Mutating a nanobody against a KilA-N domain

The target is a KilA-N DNA-binding domain-containing protein from Spiribacter, possibly just one domain of it.

Target sequence: MNPPGTALYRHRGVDVATLRQLDQWAAAPKGTAFRAFKRCQAGLVEERDFFVEPIDAPSDAAAAALIERLRADGRLYPSSHVAILLSRAACSRLQVMPGSDGR

The binder is a 118-residue nanobody, whose binding loops are CDR1, CDR2 and CDR3.

Starting sequence: EVQLQASGGGLVQPGGSLRLSCAASGITSSRPRMSWYRQAPGKQREVVATISTSGIISYQDSVEGRFTISRDMAKNTVYLQMNSLKPEDTAVYFCNAWVLDSPEGFYWGQGTQVTVSS

The two are predicted to dock like this:
Amino acid sequence: MNPPGTALYRHRGVDVATLRQLDQWAAAPKGTAFRAFKRCQAGLVEERDFFVEPIDAPSDAAAAALIERLRADGRLYPSSHVAILLSRAACSRLQVMPGSDGR
Amino acid sequence: EVQLQASGGGLVQPGGSLRLSCAASGITSSRPRMSWYRQAPGKQREVVATISTSGIISYQDSVEGRFTISRDMAKNTVYLQMNSLKPEDTAVYFCNAWVLDSPEGFYWGQGTQVTVSS
Repeated sequence: MNPPGTALYRHRGVDVATLRQLDQWAAAPKGTAFRAFKRCQAGLVEERDFFVEPIDAPSDAAAAALIERLRADGRLYPSSHVAILLSRAACSRLQVMPGSDGR
Repeated sequence: EVQLQASGGGLVQPGGSLRLSCAASGITSSRPRMSWYRQAPGKQREVVATISTSGIISYQDSVEGRFTISRDMAKNTVYLQMNSLKPEDTAVYFCNAWVLDSPEGFYWGQGTQVTVSS
């Protein structure tokens, strides 16, 4: 099952989503998905499960174009200096849940 | 405040070697993600080598086999050993750190010039 907002992005042949997309899906405050990412990070492999693209210095032209789309679509927090791009499998492992509706 | 300074650049002949150092201060996490970038005149800044927070090392294809990234965790210092240097390696080399505390914890240092010419 895809997260709410169903638009995944393509990066290096992998369907990816941002941390902000996970927060938006869960109706969770900023930082919720990032905390989940930090908790899981030891079990995630960069360049397989997630990718890191500095917003000011993307790795190539395709990454630069992706950053522009993510910004235009509201998928990056304005304060972010990096885009953390999570594979579909990594998104599932973070288990960011829609928990704010029960609070 | 996080501060980064790259050093060790210079002028070398093709085939030569240099070792760059990046000293970091003000980092509170025990294992930041550290990278080397370079920027040649008239070109965009590009990633050269990275050590992730979990110690996974990656290289740009054009330098793999010639460059080696390493770090001294006690000194929060990252090194780039550059062997078999080519004129196309000429650039200002920068280090950066992502300190994992937040997406805003991404820092750049001033660079060091590397020039490869006869």

Numbering runs sequentially along each chain, without an antibody scheme. The site on the target spans helical residues such as Phe37 and Gln41, hydrophobic strand residues such as Val52, Val82 and Ile84, and loops, one carrying Glu46 and Glu47. Nothing here is tested in a laboratory: all structures and effects on binding are computed.

1. Q: Do leucine in place of Trp98, threonine in place of Ser102 and glutamine in place of Pro103, all in CDR3, impair binding? A: No, predicted binding is left intact. Trp98 lies against the target's Phe37, Val52, Val82 and Ile84, whereas the smaller leucine reaches only Val52. Gln103 loses proline's contacts, including a backbone hydrogen bond to target His81, and Thr102 merely grazes target Lys38. The contacts do not explain why these losses are tolerated. The starting design stays.

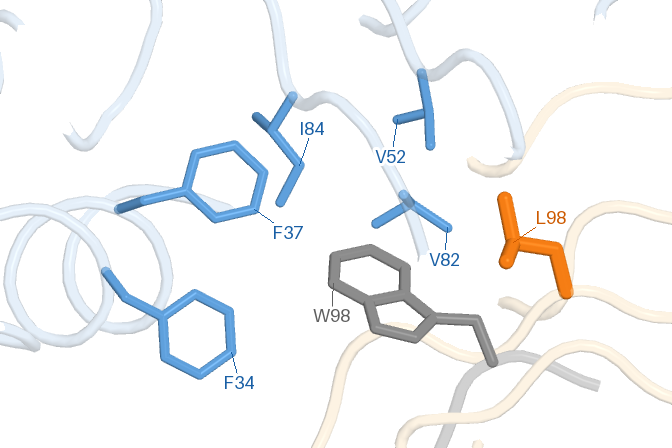
Leucine in place of Trp98, with the old side chain gray, the new one orange, and target Phe34, Phe37, Val52, Val82 and Ile84 blue. Throughout, dashed lines are the polar contacts of just the one model drawn; only those that persist from model to model count as bonds in the text.

2. Q: Does the mutant with methionine in place of Ile56 retain less affinity than the best design so far? A: No, it is predicted to retain about the same. This CDR2 isoleucine only brushes the target's Val45 and Glu46, and methionine makes no lasting contact, so little seems at stake. Isoleucine stays.

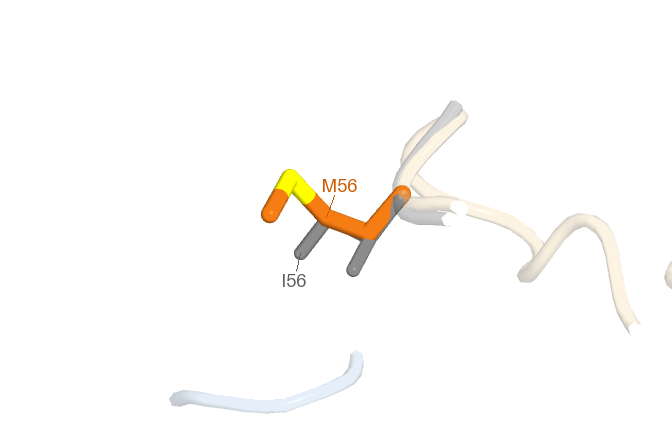
Methionine in place of Ile56, with the old binder laid onto the new pose and no target residue close enough to draw.

3. Q: How does serine in place of Arg33 affect the bound state? A: The modelled complex is greatly destabilised. In CDR1, Arg33 forms a salt bridge with the target's Glu46 and rests against its Val52. Serine is short and uncharged, and the mutant cannot be placed reliably on the target, which suggests that arginine is an anchor. It stays.

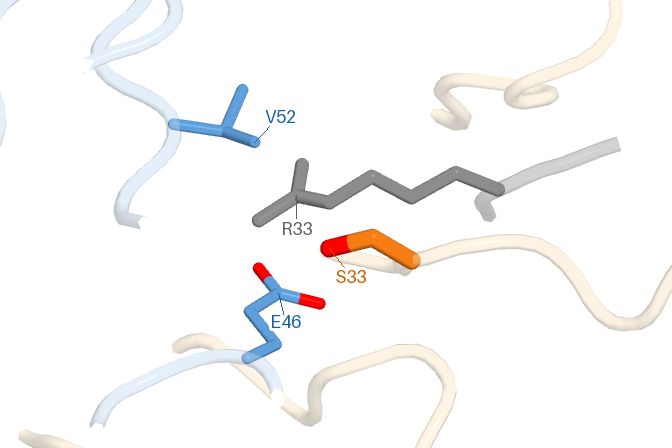
Serine in place of Arg33, with target Glu46 and Val52.

4. Q: With isoleucine in place of Leu100, does the nanobody hold on as well as before? A: Yes, and even better, the prediction says. In CDR3, leucine touches the target's Gln41, while isoleucine touches Phe37 as well. Branching nearer the backbone probably presents its hydrophobic surface better to that ring. This becomes the best design so far.

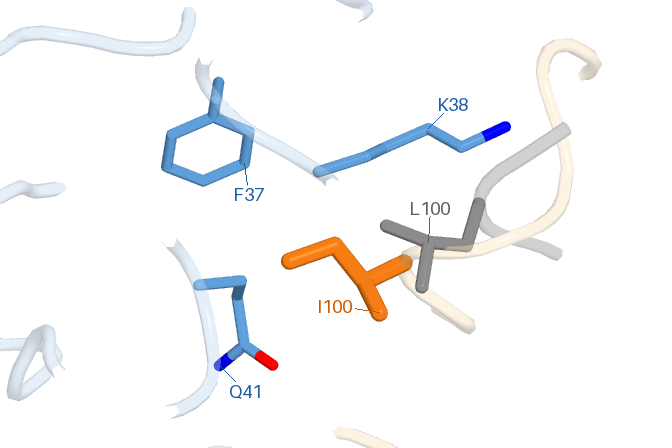
Isoleucine in place of Leu100, with target Phe37, Lys38 and Gln41.

5. Q: Does glutamine in place of Asp101 impair binding? A: No, modelled binding is essentially unchanged. This CDR3 aspartate skims the target's Lys38, and glutamine skims Phe34 too, while the nanobody's Trp98 picks up contact with target Phe37. The negative charge apparently contributes little. The mutation is not kept.

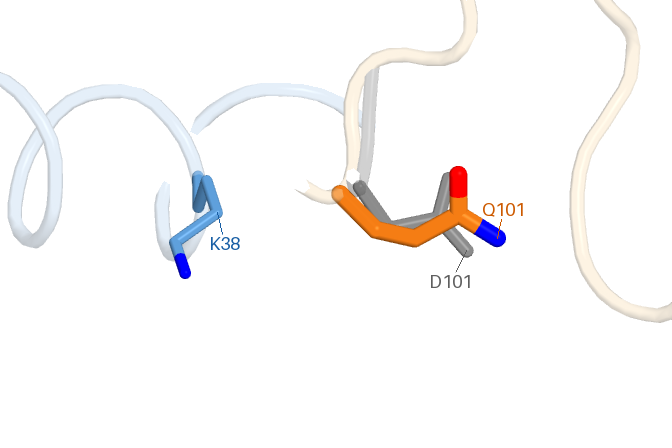
Glutamine in place of Asp101, with target Lys38.

6. Q: Does the mutant with alanine in place of Thr53, leucine in place of Ser54 and leucine in place of Gly105 retain less affinity? A: Yes, far less is predicted. In the best design so far, Thr53 and Ser54 of CDR2 hydrogen-bond to the target's Glu46, and Gly105 of CDR3 just reaches target Val82. The mutant has no dependable bound arrangement. Lost hydroxyls or added bulk could be responsible, but no single mutation can be blamed. All are dropped.

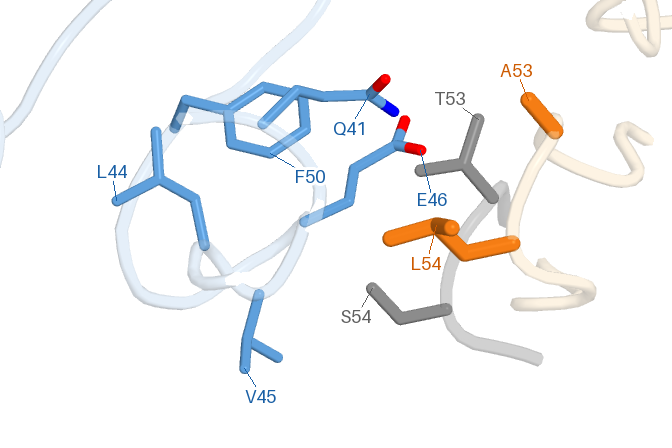
Alanine in place of Thr53 and leucine in place of Ser54, with target Gln41, Val45 and Glu46 among the residues drawn.

7. Q: What does aspartate in place of Arg33 do to the bound state? A: It is severely destabilised in the prediction. An acid replaces the salt-bridge partner of the target's Glu46, and no trustworthy pose emerges. Repulsion may contribute, but neutral serine also fares badly, so losing arginine's charge and reach seems sufficient. Arg33 stays.

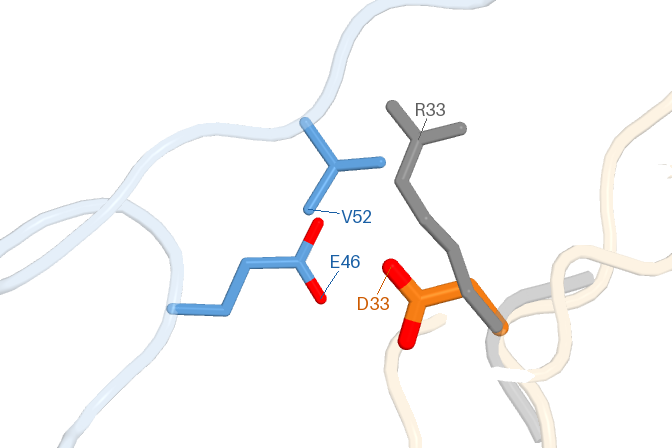
Aspartate in place of Arg33, laid onto the earlier design's pose, with target Glu46 and Val52.

8. Q: Does the mutant with arginine in place of Ser58 still hold on as well? A: Yes, it is expected to hold on better. This CDR2 serine has no persistent contact, whereas arginine reaches the target's Glu47 to form a salt bridge. It also lies against target Arg12, a like charge whose cost is apparently outweighed. The nanobody's Arg33 gains a hydrogen bond to the backbone of target Val52. Arg58 is carried forward.

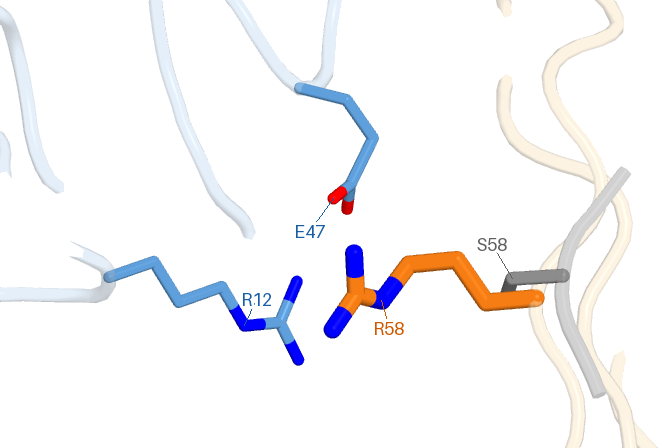
Arginine in place of Ser58, with target Arg12 and Glu47.

9. Q: Does valine in place of Pro103 impair binding? A: No, computed binding is about the same. In the current model this CDR3 proline makes no consistent contact. Valine meets the target's Phe34, but an extra hydrophobic contact need not bring a benefit. Proline stays.

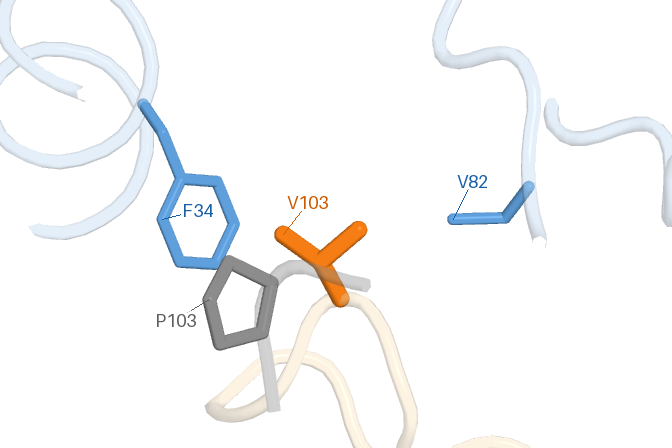
Valine in place of Pro103, with target Phe34 and Val82.

10. Q: Does the mutant with leucine in place of Phe106 retain less affinity? A: No, it is predicted to have more. Phenylalanine sits against the target's Pro54 and Val82, and leucine adds His81. The nanobody's Pro103 now touches target Ser80 and makes backbone hydrogen bonds with His81 and Val82. The smaller side chain may let CDR3 settle closer. Leu106 joins the best design so far.

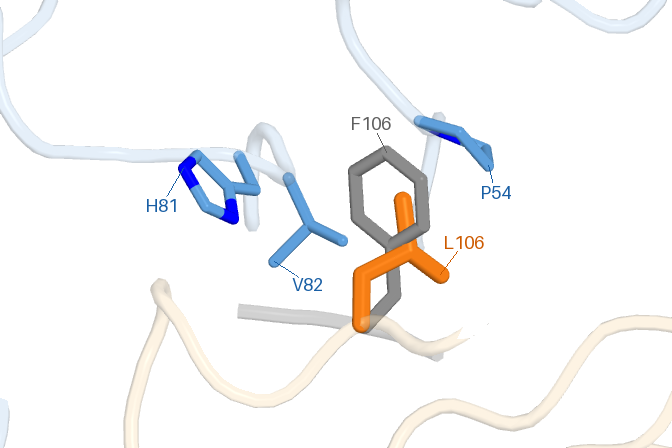
Leucine in place of Phe106, with target Pro54, His81 and Val82.

11. Q: How would you describe the impact of threonine in place of Ile56? A: The predicted bound state is practically unaltered. Both side chains lie against the target's Glu47, although the nanobody's Arg33 loses some packing against target Glu46. Position 56 seems to accept polar and hydrophobic residues alike. Isoleucine is retained.

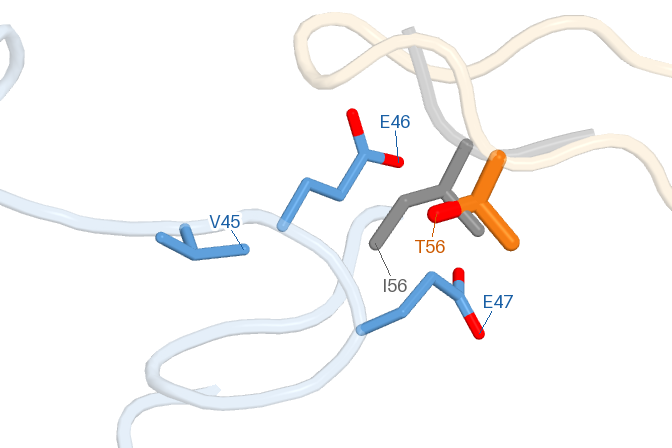
Threonine in place of Ile56, with target Val45, Glu46 and Glu47.

12. Q: With serine in place of Thr53, threonine in place of Ile56 and asparagine in place of Asp101, does the nanobody hold on as well? A: No, it holds on less well in the model. Each new residue keeps its predecessor's contacts, including the hydrogen bonds from position 53 to the target's Glu46. Elsewhere, the nanobody's Ser54 loses target Val45 and its Glu104 loses packing against target Ser79, but the cause is unclear. None is kept.

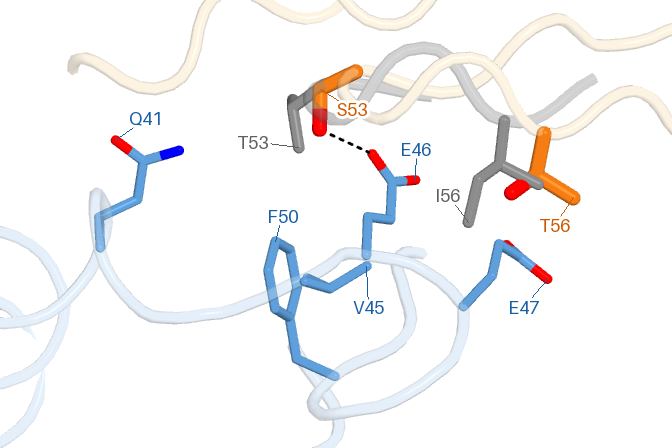
Serine in place of Thr53 and threonine in place of Ile56, with target Gln41, Val45, Glu46, Glu47 and Phe50.

13. Q: Do aspartate in place of Ser52, aspartate in place of Ser54 and tyrosine in place of Ile100 impair binding? A: Yes, predicted binding is impaired. Asp52 puts a negative charge beside the target's Glu46. Asp54 keeps the hydrogen bond to that residue's backbone but loses target Val45, and Tyr100 keeps target Gln41 but loses Phe37. Repulsion and poorer packing are both plausible, and cannot be separated here. The mutant is set aside.

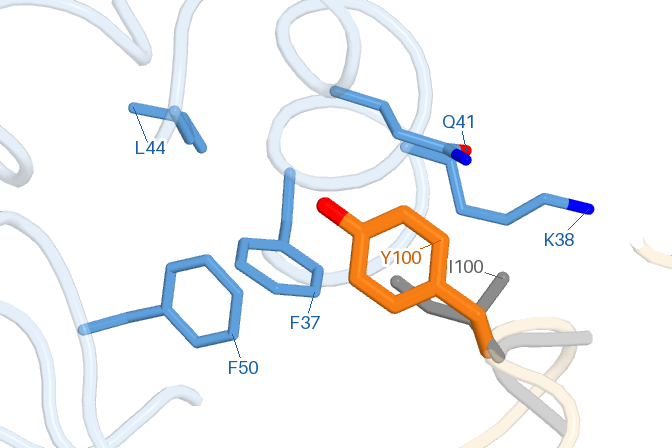
Tyrosine in place of Ile100, with target Phe37, Lys38, Gln41, Leu44 and Phe50.

14. Q: Does the mutant with only asparagine in place of Asp101 retain less affinity? A: No, its computed affinity is much the same. Either residue only grazes the target's Phe34 and Lys38, and the nanobody's Pro103 loses target Ser80 without evident cost. Asparagine alone therefore does not account for mutant 12. Aspartate stays.

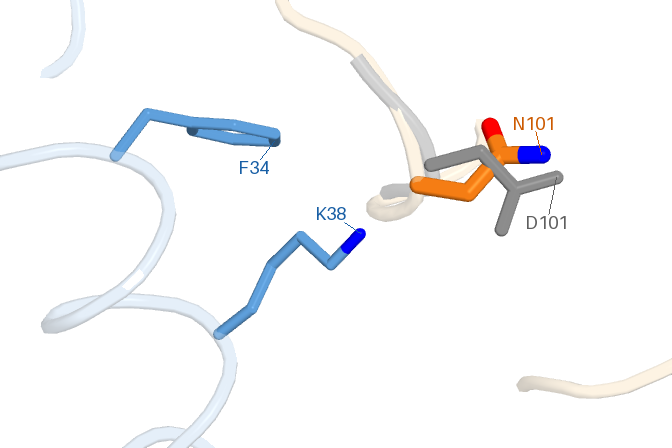
Asparagine in place of Asp101, with target Phe34 and Lys38.

15. Q: How does lysine in place of Arg31 affect the bound state? A: The modelled state is virtually unaltered. Neither residue engages the target from this CDR1 position, and the charge is conserved. The nanobody's Glu104 loses a backbone hydrogen bond to target His81, seemingly harmlessly. Arg31 remains.

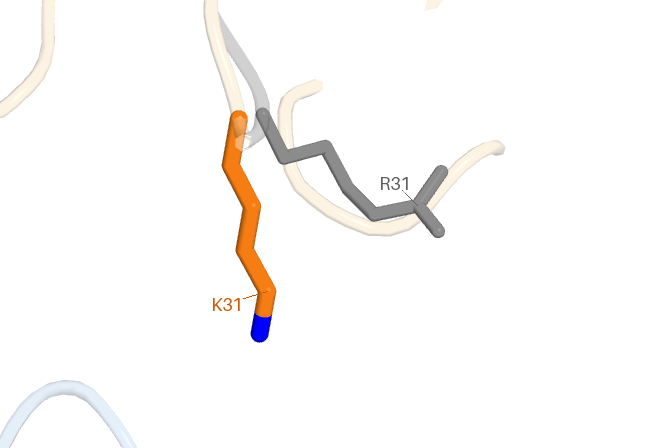
Lysine in place of Arg31, with no target residue near enough to draw.

16. Q: Does the mutant with tyrosine in place of Glu104 still hold on as well? A: Yes, just as well, by prediction. Both CDR3 residues hydrogen-bond to the target's Ser79, and tyrosine trades a backbone hydrogen bond to target His81 for packing against it. The nanobody's Asp101 gains a backbone hydrogen bond to target Lys38, while Pro103 loses its links to target Ser80 and Val82. These exchanges may cancel. Glutamate stays.

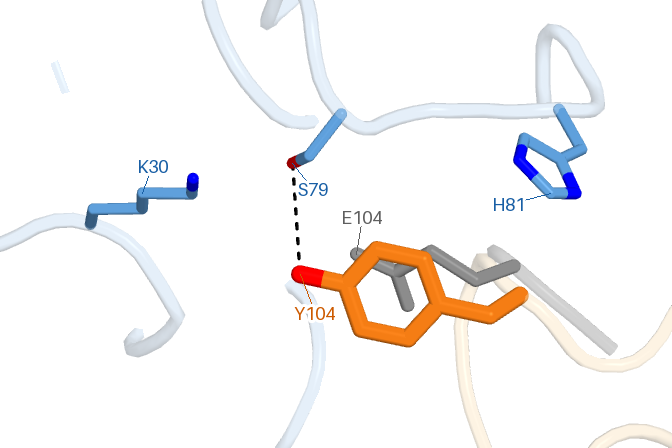
Tyrosine in place of Glu104, with target Lys30, Ser79 and His81.

17. Q: Does glycine in place of Ser102 impair binding? A: No, binding is expected to stay intact. Both residues only brush the target's Phe34. The nanobody's Glu104 gains packing against target His81, while Pro103 loses its backbone hydrogen bonds to target His81 and Val82, suggesting that those bonds are dispensable. Serine is kept.

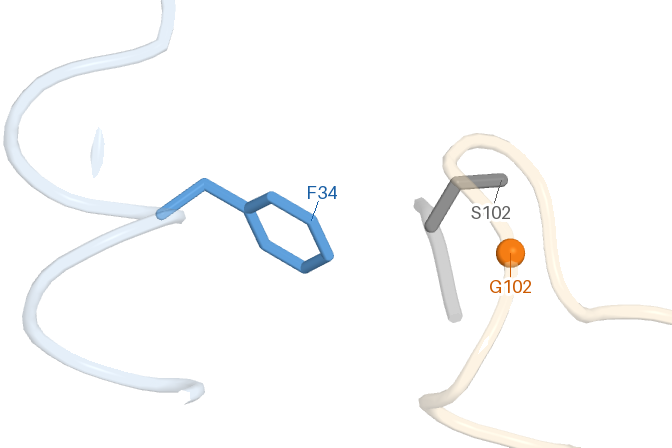
Glycine in place of Ser102, with target Phe34.

18. Q: Does the mutant with alanine in place of Ser52, serine in place of Thr53 and aspartate in place of Gly55 retain less affinity? A: No, more is predicted. Ala52 still lies against the target's Glu46, Ser53 preserves the hydrogen bonds to it, and Asp55, like glycine, stays clear of the target. A few contacts elsewhere disappear, so the contacts do not explain the gain, and no one mutation earns the credit. All three CDR2 mutations are carried forward.

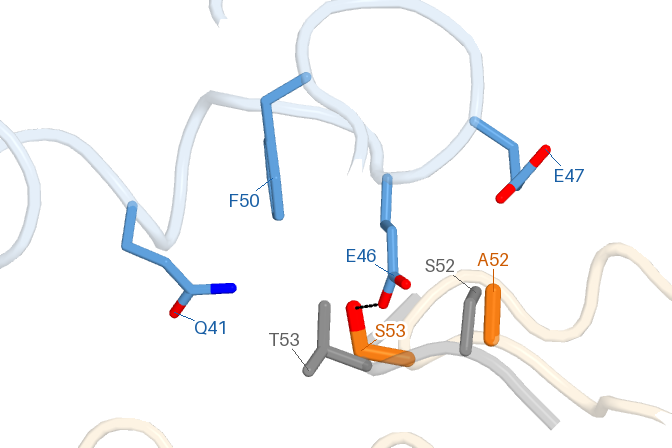
Alanine in place of Ser52 and serine in place of Thr53, with target Gln41, Glu46, Glu47 and Phe50.

19. Q: What is the impact of threonine in place of Ser54? A: The bound state is predicted to be greatly destabilised. Threonine keeps serine's packing against the target's Glu46 and the hydrogen bond to its backbone, and even adds target Val45. These contacts do not account for the loss, though the extra methyl group may strain CDR2. Serine stays.

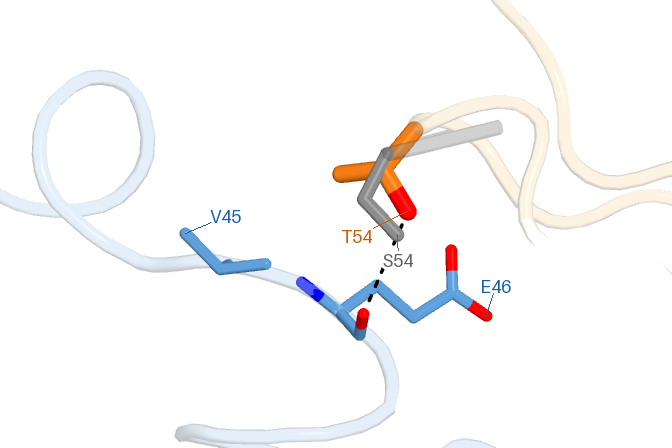
Threonine in place of Ser54, with target Val45 and Glu46.

The best design overall is mutant 18, which carries Ala52, Ser53, Asp55, Arg58, Ile100 and Leu106. It is predicted to bind far better than the starting nanobody, and its interface is modelled with confidence.

Final sequence: EVQLQASGGGLVQPGGSLRLSCAASGITSSRPRMSWYRQAPGKQREVVATIASSDIIRYQDSVEGRFTISRDMAKNTVYLQMNSLKPEDTAVYFCNAWVIDSPEGLYWGQGTQVTVSS

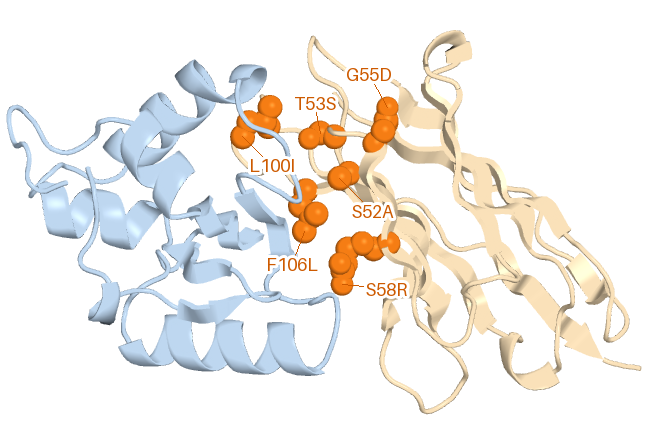
The whole final complex, with the target pale blue, the binder pale orange and side chains that differ from the start as orange spheres.

The predictions favor a binder that surrounds the target's Glu46: arginine at binder position 33 for the salt bridge, a small uncharged residue at 52, a hydroxyl at 53 and serine at 54. They also favor arginine at 58, beside target Glu47, although its salt bridge is not evident in the final model.

On the target's hydrophobic surface, they favor aliphatic side chains at two binder positions: isoleucine at 100 against Phe37, and leucine at 106 against Pro54, His81 and Val82. The binder's Trp98 covers the neighbouring strands, though it is not shown to be essential. Binder positions 31, 56 and 101 to 104 tolerate the individual mutations tried.

The predictions argue most strongly against replacing the binder's Arg33 or enlarging its Ser54, even to threonine. Acids at 52 and 54 and tyrosine at 100 also look unfavorable, but are tested only together.